# Varying a nanobody against a PilZ domain-containing protein

The target is a PilZ domain-containing protein: MLDYAEKRDFVRMEMDCPARFRISGQPQLATGIVRNLSSSGLLLEFDQELATGTELALEILPGKSITPPFAAILSVIRSSPMEHANFSIACAIERILGEKDTGPDFP

The starting nanobody, numbered sequentially along its chain: QVQLVESGGGLVQAGGSLRLSCAASGSDFFIIIMGWYRQAPGKQRELVAAITSFGSTKYGDFVKGRFTISRGNAKNTVYLQMNSLSVEDTAVYYCAALAVLPDFTLKDYWGQGTQVTVSS

Modelled complex:
């Protein structure tokens, strides 16, 4: 129970941003949708459950935007089932990555 | 570490326009979300507009298309263009930012606020 930590200080940005990511230790590139971003992390929608503690390398794709992609190393806090066999995956942002950290093969 | 400085507030007639600016300064930070909140006397602080480093935006429901947030090209600067202002827009407007610090923590920062007063 953590609703005490509801912060009124800063906005949670709701969005529908496509993302590419790689699960640590797995070669397969996966895709999902980032549904929100806040000071605590982000919410990723994906069609598989991910175990708590799973590490991801993730890049949010810049839709119609001209800004640089958002890239980060994340850890899974929890997965919660959604409709139609999708999962809402709460992730902590462990590290924000810059251009020098993200070669052409990133994530 | 991060300092936010607002400018552009003032007195304006109803129906008029104002443009607010906010510049973030400091060392070794990266801003992910930046935006504007406002607070009128006796009311709770409420979101006006926010923009992410990758271009997503959010507006408070009361904005109804009258305000536009945008980023400056290079300098961790955001602008709020406010059109069709009414007396109900009178408030202190605060710049706010969510930044990544060198120790990889996320922290929110707030400006001191700029007064916007709309006269009928």
């Amino acid at each position: 129970m953590l609703d005490y930590a509801e912060k009124r200080d800063f906005v949670r940005m709701e969005m529908d941003c496509p993302a590419r990511f790689r699960i640590s230790g797995q070669p397969q590139l996966a895709t999902g949708i980032v549904r929100n971003l806040s000071s605590s992390g982000l919410l990723l929608e994906f069609d598989q459950e991910l175990a708590t503690g799973t590490e991801l390398a993730l890049e949010i794709l810049p839709g119609k935007s001209i800004t640089p992609p958002f890239a980060a190393i994340l850890s899974v806090i929890r997965s919660s089932p959604m409709e139609h066999a999708n999962f809402s995956i709460a992730c902590a942002i462990e590290r924000i990555l810059g251009e020098k950290d993200t070669g052409p093969d990133f994530p | 570490q991060v300092q936010l400085v607002e400018s552009g507030g003032g007195l304006v007639q109803a129906g008029g326009s104002l443009r607010l600016s906010c510049a973030a300064s400091g060392s070794d930070f990266f801003i992910i979300i930046m935006g504007w909140y406002r607070q009128a006397p006796g009311k709770q602080r409420e979101l006006v507009a926010a923009i992410t480093s990758f271009g997503s935006t959010k507006y408070g429901d009361f904005v109804k298309g009258r305000f536009t947030i945008s980023r400056g090209n290079a300098k961790n600067t955001v602008y709020l263009q406010m059109n069709s202002l009414s007396v109900e827009d009178t408030a202190v407007y605060y710049c706010a930012a969510l930044a990544v610090l060198p120790d990889f923590t996320l922290k929110d920062y707030w400006g001191q606020g700029t007064q916007v007063t709309v006269s009928s």

Every structure and outcome here is a computed prediction, and none comes from measurement.

## Step 1: Leucine 98 to glutamine

Problem: What happens when leucine 98, in the binder's CDR3 loop, becomes glutamine?

Solution: Predicted affinity decreases, so the starting design remains the incumbent, the best so far. Leu98 rests against the target's Phe10 and Ser39, while the glutamine variant cannot be placed reliably. A polar amide may be a poor substitute for hydrocarbon beside an aromatic ring.

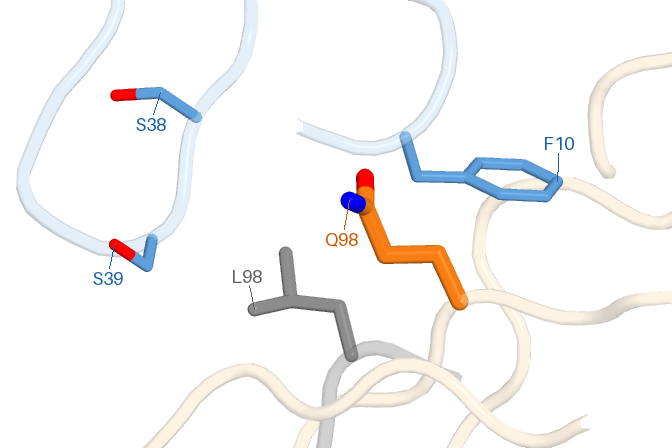
Leucine 98 (gray) to glutamine (orange), with target residues Phe10, Ser38 and Ser39 in blue. In every panel, a dashed line is a polar contact in that particular model; the text goes by what most predictions agree on, which may be fewer bonds.

## Step 2: Isoleucine 33 to valine

Problem: How does shortening isoleucine 33 to valine in CDR1 affect the design?

Solution: The variant is predicted to bind worse. Ile33 contacts the target's Phe10, Met13 and Leu37. Valine yields no dependable binding arrangement, perhaps because it is too short to fill this nonpolar patch.

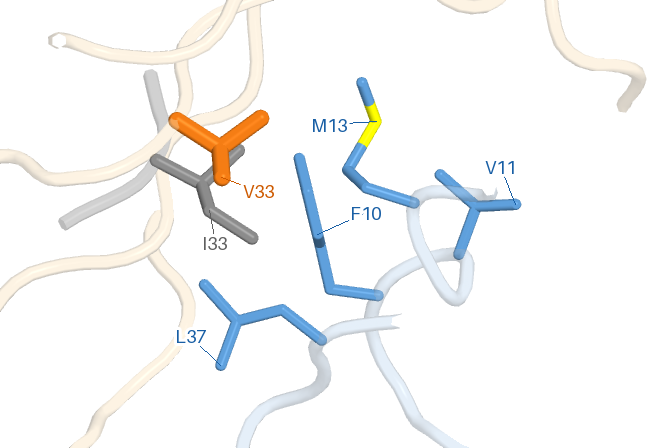
Isoleucine 33 to valine, with target Phe10, Val11, Met13 and Leu37.

## Step 3: Phenylalanine 104 to glutamine

Problem: What follows from changing phenylalanine 104 to glutamine in CDR3?

Solution: Predicted affinity increases, making this the incumbent. Phe104 lies against the target's Arg95, whereas Gln104 only grazes Arg95, Ile96 and Asp101. This partly charged surface may be ill suited to a large aromatic ring.

Other contacts rearrange too. The binder's Ile33 trades target Phe10 for Val11, its Tyr37 moves a hydrogen bond from the backbone of Val11 to that of Arg12, its Phe54 gains Pro62, and its Leu47 leaves Val11.

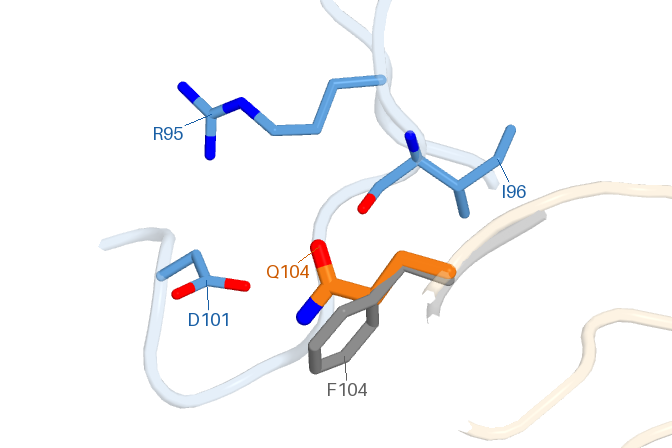
Phenylalanine 104 to glutamine, with target Arg95, Ile96 and Asp101 and the old binder overlaid on the new pose.

## Step 4: Alanine 97 to aspartate

Problem: What does changing alanine 97 to aspartate do in CDR3?

Solution: Predicted affinity decreases. Ala97 brushes the target's Val11, but Asp97 finds no lasting partner and the pose shifts. Among other changes, binder Tyr37 and Phe54 lose hydrogen bonds to target Arg12 and Gly63, while binder Lys58 gains one to Arg12. An unpaired charge may be hard to accommodate here.

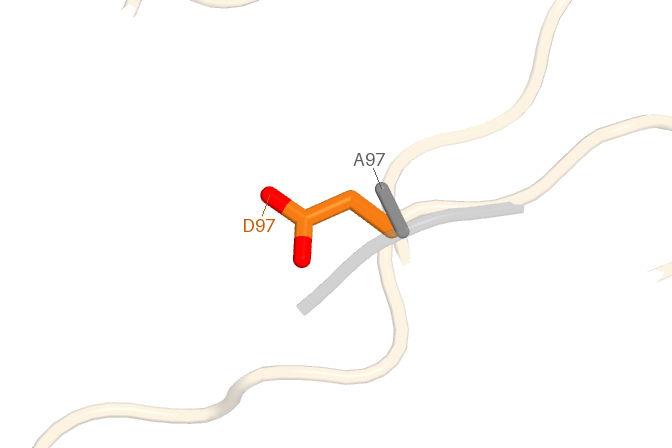
Alanine 97 to aspartate, with the old binder overlaid on the new pose.

## Step 5: Glutamine 104 to glutamate

Problem: Changing glutamine 104 to glutamate keeps the shape and adds charge, but with what effect?

Solution: This design is predicted to bind worse. Where glutamine makes light contact, Glu104 puts a negative charge near the target's Asp101, so repulsion is a likely cause. The hydrogen bond from binder Tyr37 to target Arg12 also disappears.

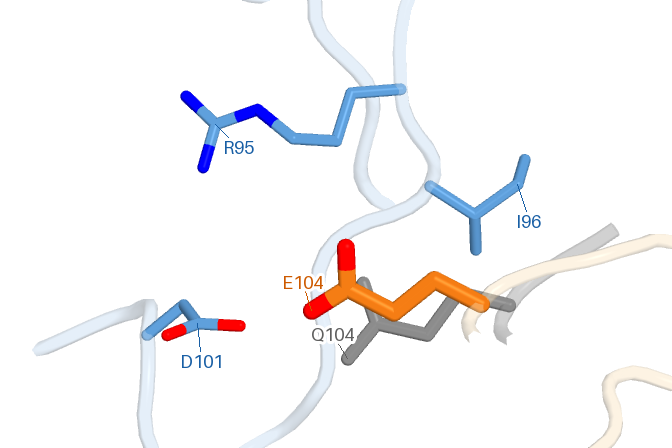
Glutamine 104 to glutamate, with target Arg95, Ile96 and Asp101.

## Step 6: Phenylalanine 54 to tyrosine

Problem: How does CDR2 respond when phenylalanine 54 becomes tyrosine?

Solution: Predicted affinity falls. Phe54 nestles among the target's Met15, Cys17, Leu37, Ile60, Pro62 and Phe70, and its backbone bonds to that of Gly63. Tyr54 keeps only the packing with Ile60 and Pro62, and hydrogen bonds instead to the target backbone at Lys64 and Phe70. The added hydroxyl probably stops the ring from settling into this oily pocket.

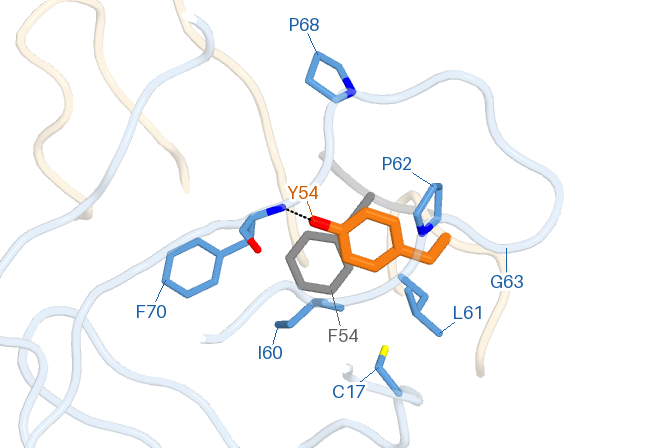
Phenylalanine 54 to tyrosine, with target residues including Cys17, Ile60, Pro62 and Phe70.

## Step 7: Alanine 50 to arginine

Problem: What comes of changing alanine 50 to arginine in CDR2?

Solution: Predicted affinity decreases sharply. Ala50 just reaches the target's Met13, and the arginine variant has no trustworthy pose. A long, charged side chain plausibly lacks room beside the methionine.

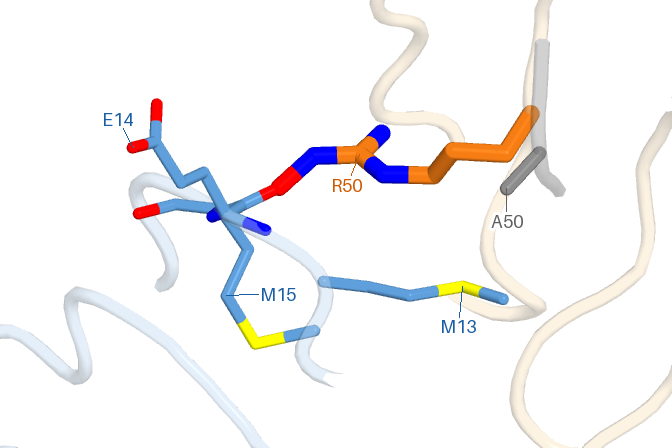
Alanine 50 to arginine, with target Met13, Glu14 and Met15.

## Step 8: Isoleucine 33 to valine, alongside Gln104

Problem: How does isoleucine 33 to valine fare now that the binder carries Gln104?

Solution: It is again predicted to bind worse. The incumbent's Ile33 touches target Val11, Met13 and Leu37, while Val33 retains only Met13. This supports the idea that isoleucine's extra carbon supplies useful reach.

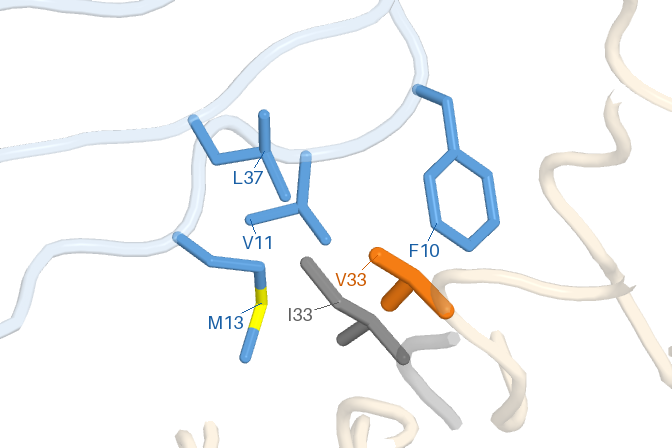
Isoleucine 33 to valine, beside target Phe10, Val11, Met13 and Leu37.

## Step 9: Glutamine 104 to arginine

Problem: What does a positive charge do when glutamine 104 becomes arginine?

Solution: Predicted affinity decreases. Arg104 skims the target's Arg95, gives up glutamine's light contacts with Ile96 and Asp101, and forms no salt bridge. Binder Ile33 also loses target Val11, and binder Phe54 loses Leu37. Neither charge tried appears to suit this position.

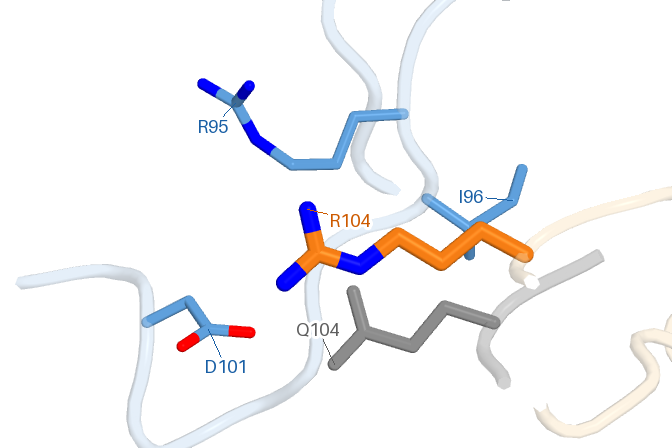
Glutamine 104 to arginine, with target Arg95, Ile96 and Asp101.

## Step 10: Glutamine 104 to glycine

Problem: What if glutamine 104 becomes glycine, with no side chain?

Solution: Predicted affinity is essentially unchanged, and the incumbent keeps Gln104. Gly104 has only faint contact with the target's Ile93, and binder Leu106 moves from target Ile96 to Ile93. Since glycine does about as well, the gain in step 3 may owe more to removing phenylalanine than to adding glutamine.

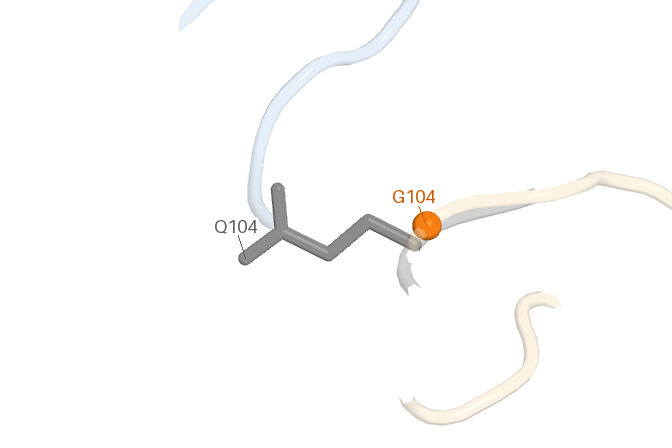
Glutamine 104 to glycine, with the old binder overlaid on the new pose.

## Step 11: Aspartate 28 to serine

Problem: How does changing aspartate 28 to serine in CDR1 play out?

Solution: The variant is predicted to bind better and becomes the incumbent. Neither residue touches the target consistently. The replacement removes a negative charge, but the contacts do not explain the gain.

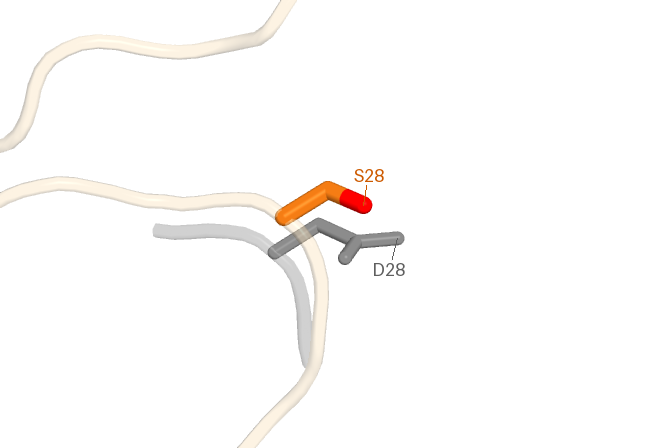
Aspartate 28 to serine on the binder.

## Step 12: Phenylalanine 30 to arginine

Problem: What results when phenylalanine 30, also in CDR1, becomes arginine?

Solution: Predicted affinity increases, and Arg30 is carried forward. In the incumbent, Phe30 only brushes the target's Pro68. Arg30 hydrogen bonds to the backbone of target Leu97, which suggests that a long, flexible donor is more useful here than an underused ring.

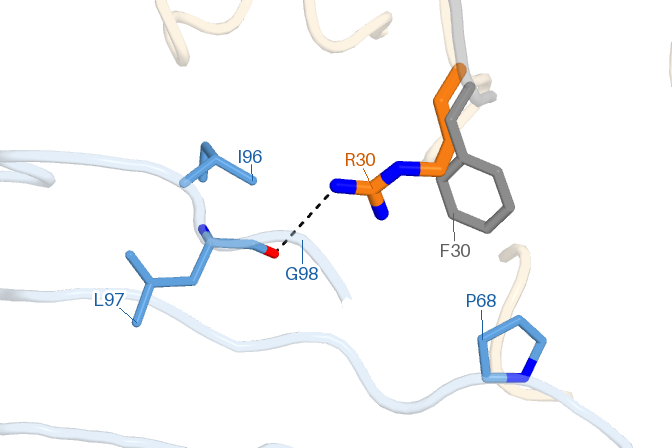
Phenylalanine 30 to arginine, with target Pro68, Ile96, Leu97 and Gly98.

## Step 13: Isoleucine 32 to phenylalanine

Problem: What is the effect of enlarging isoleucine 32 to phenylalanine in CDR1?

Solution: The design is predicted to bind far worse. Ile32 sits against the target's Phe70, and Phe32 keeps that contact while adding Leu37. However, binder Phe54 loses its backbone bond with target Gly63, and binder Gln104 swaps a hydrogen bond to target Ile96 for one to Arg95. The ring may crowd the pocket that Phe54 occupies, though the contacts hardly account for so large a drop.

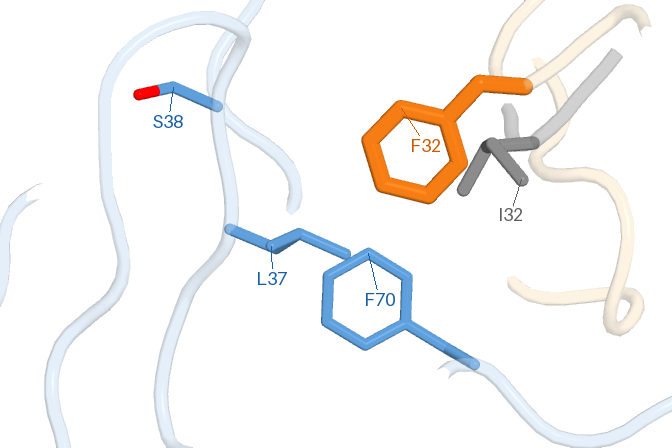
Isoleucine 32 to phenylalanine, with target Leu37, Ser38 and Phe70.

## Step 14: Lysine 58 to aspartate

Problem: What does reversing a CDR2 charge, lysine 58 to aspartate, do?

Solution: Predicted affinity increases, giving a new incumbent. Lys58 contacts the target's Met13 and forms a salt bridge with Glu14. Asp58 forfeits that bridge, but lies against both residues and hydrogen bonds to the backbone of Glu14. A short side chain holding the backbone may be worth more than a flexible charge pair, even with an acidic neighbour.

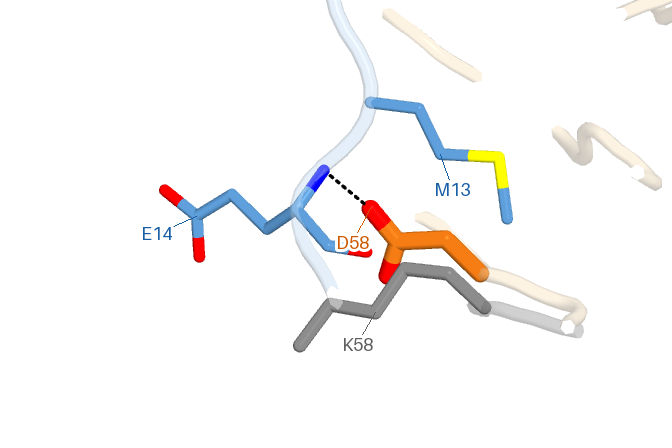
Lysine 58 to aspartate, with target Met13 and Glu14.

## Step 15: Leucine 106 to aspartate

Problem: How does the design fare when leucine 106 in CDR3 becomes aspartate?

Solution: It is predicted to bind worse. Leu106 leans on the target's Ser39 and Ile96, and Asp106 holds neither. Nearby, binder Gln104 loses its packing with target Arg95 and the hydrogen bonds it now makes with Ile96 and Asp101. Leucine seems both to cover the target and to steady its own loop.

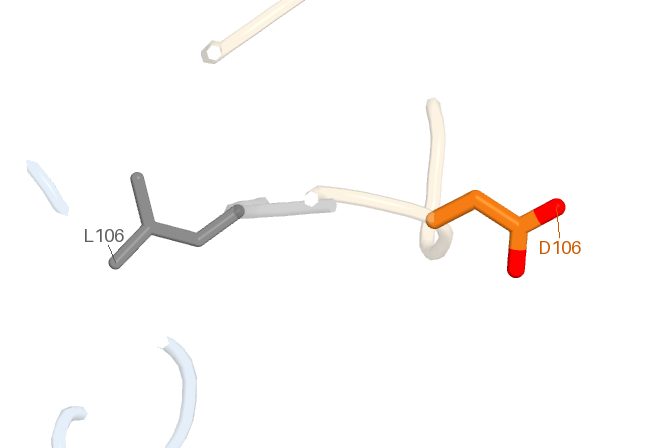
Leucine 106 to aspartate, with the old binder overlaid on the new pose.

## Step 16: Valine 100 to leucine

Problem: What happens on lengthening valine 100 to leucine in CDR3?

Solution: Predicted affinity decreases. Both side chains meet the target's Ile96, and binder Leu98 gains contact with target Val11. Yet binder Arg30 loses its hydrogen bond to target Leu97, and binder Gln104 loses those to Ile96 and Asp101. The extra bulk may push these partners apart.

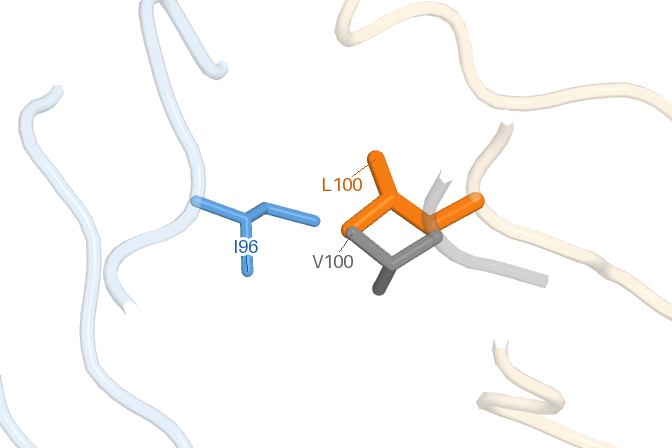
Valine 100 to leucine, with target Ile96.

## Step 17: Valine 100 to isoleucine

Problem: What about valine 100 to isoleucine, which keeps valine's branching?

Solution: Predicted affinity decreases steeply. Ile100 still meets target Ile96, but the binder's Arg30, Phe54 and Gln104 lose contacts with target Leu97, Pro62 and Arg95, respectively. Both larger residues point to limited space, although the contacts leave it unclear why isoleucine costs more.

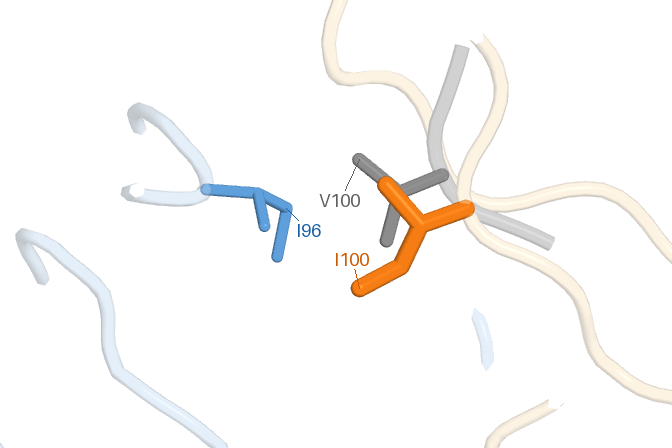
Valine 100 to isoleucine, with target Ile96.

## The resulting design

The best design overall carries aspartate 28 to serine, phenylalanine 30 to arginine, lysine 58 to aspartate and phenylalanine 104 to glutamine. It is predicted to bind far better than the start, and its interface is modelled with confidence.

Its sequence: QVQLVESGGGLVQAGGSLRLSCAASGSSFRIIIMGWYRQAPGKQRELVAAITSFGSTDYGDFVKGRFTISRGNAKNTVYLQMNSLSVEDTAVYYCAALAVLPDQTLKDYWGQGTQVTVSS

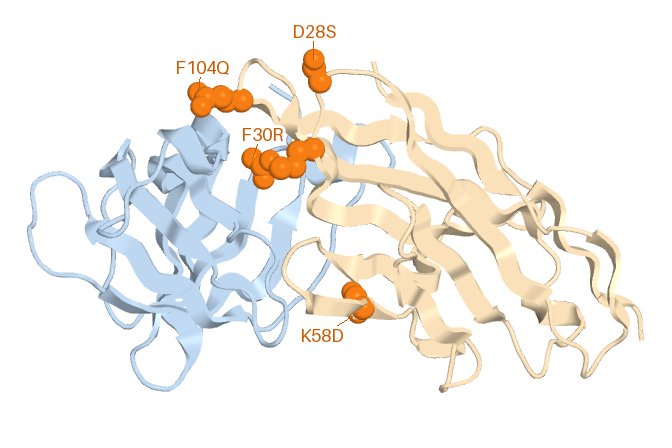
The final complex, with the target pale blue, the binder pale orange and side chains that differ from the start as orange spheres.

## What this target wants from a binder

The predictions favor a closely fitted nonpolar core. The binder's Phe54 fills the target pocket lined by Met15, Cys17, Leu37, Ile60, Pro62 and Phe70. Its Ile32 meets Phe70, its Ile33 spans Val11, Met13 and Leu37, and its small Ala50 sits with Thr52 against Met13. In CDR3, Leu98, Val100 and Leu106 cover the target's Ser38, Ser39 and Ile96.

Around that core, they favor hydrogen bonds to the target's backbone, from binder Arg30 to Leu97 and from binder Asp58 to Glu14. The binder's Tyr37, Asp108 and Trp110 engage the target from Asp9 to Arg12, though no replacement tests them. Binder position 104 does best with glutamine or glycine, and position 28 prefers serine to aspartate for reasons that remain unclear.

The predictions argue against extra bulk at binder positions 32 and 100, a shorter side chain at 33, and a hydroxyl on the ring at 54. They also disfavor arginine at 50, glutamine at 98, aspartate at 97 or 106, and either charge at 104.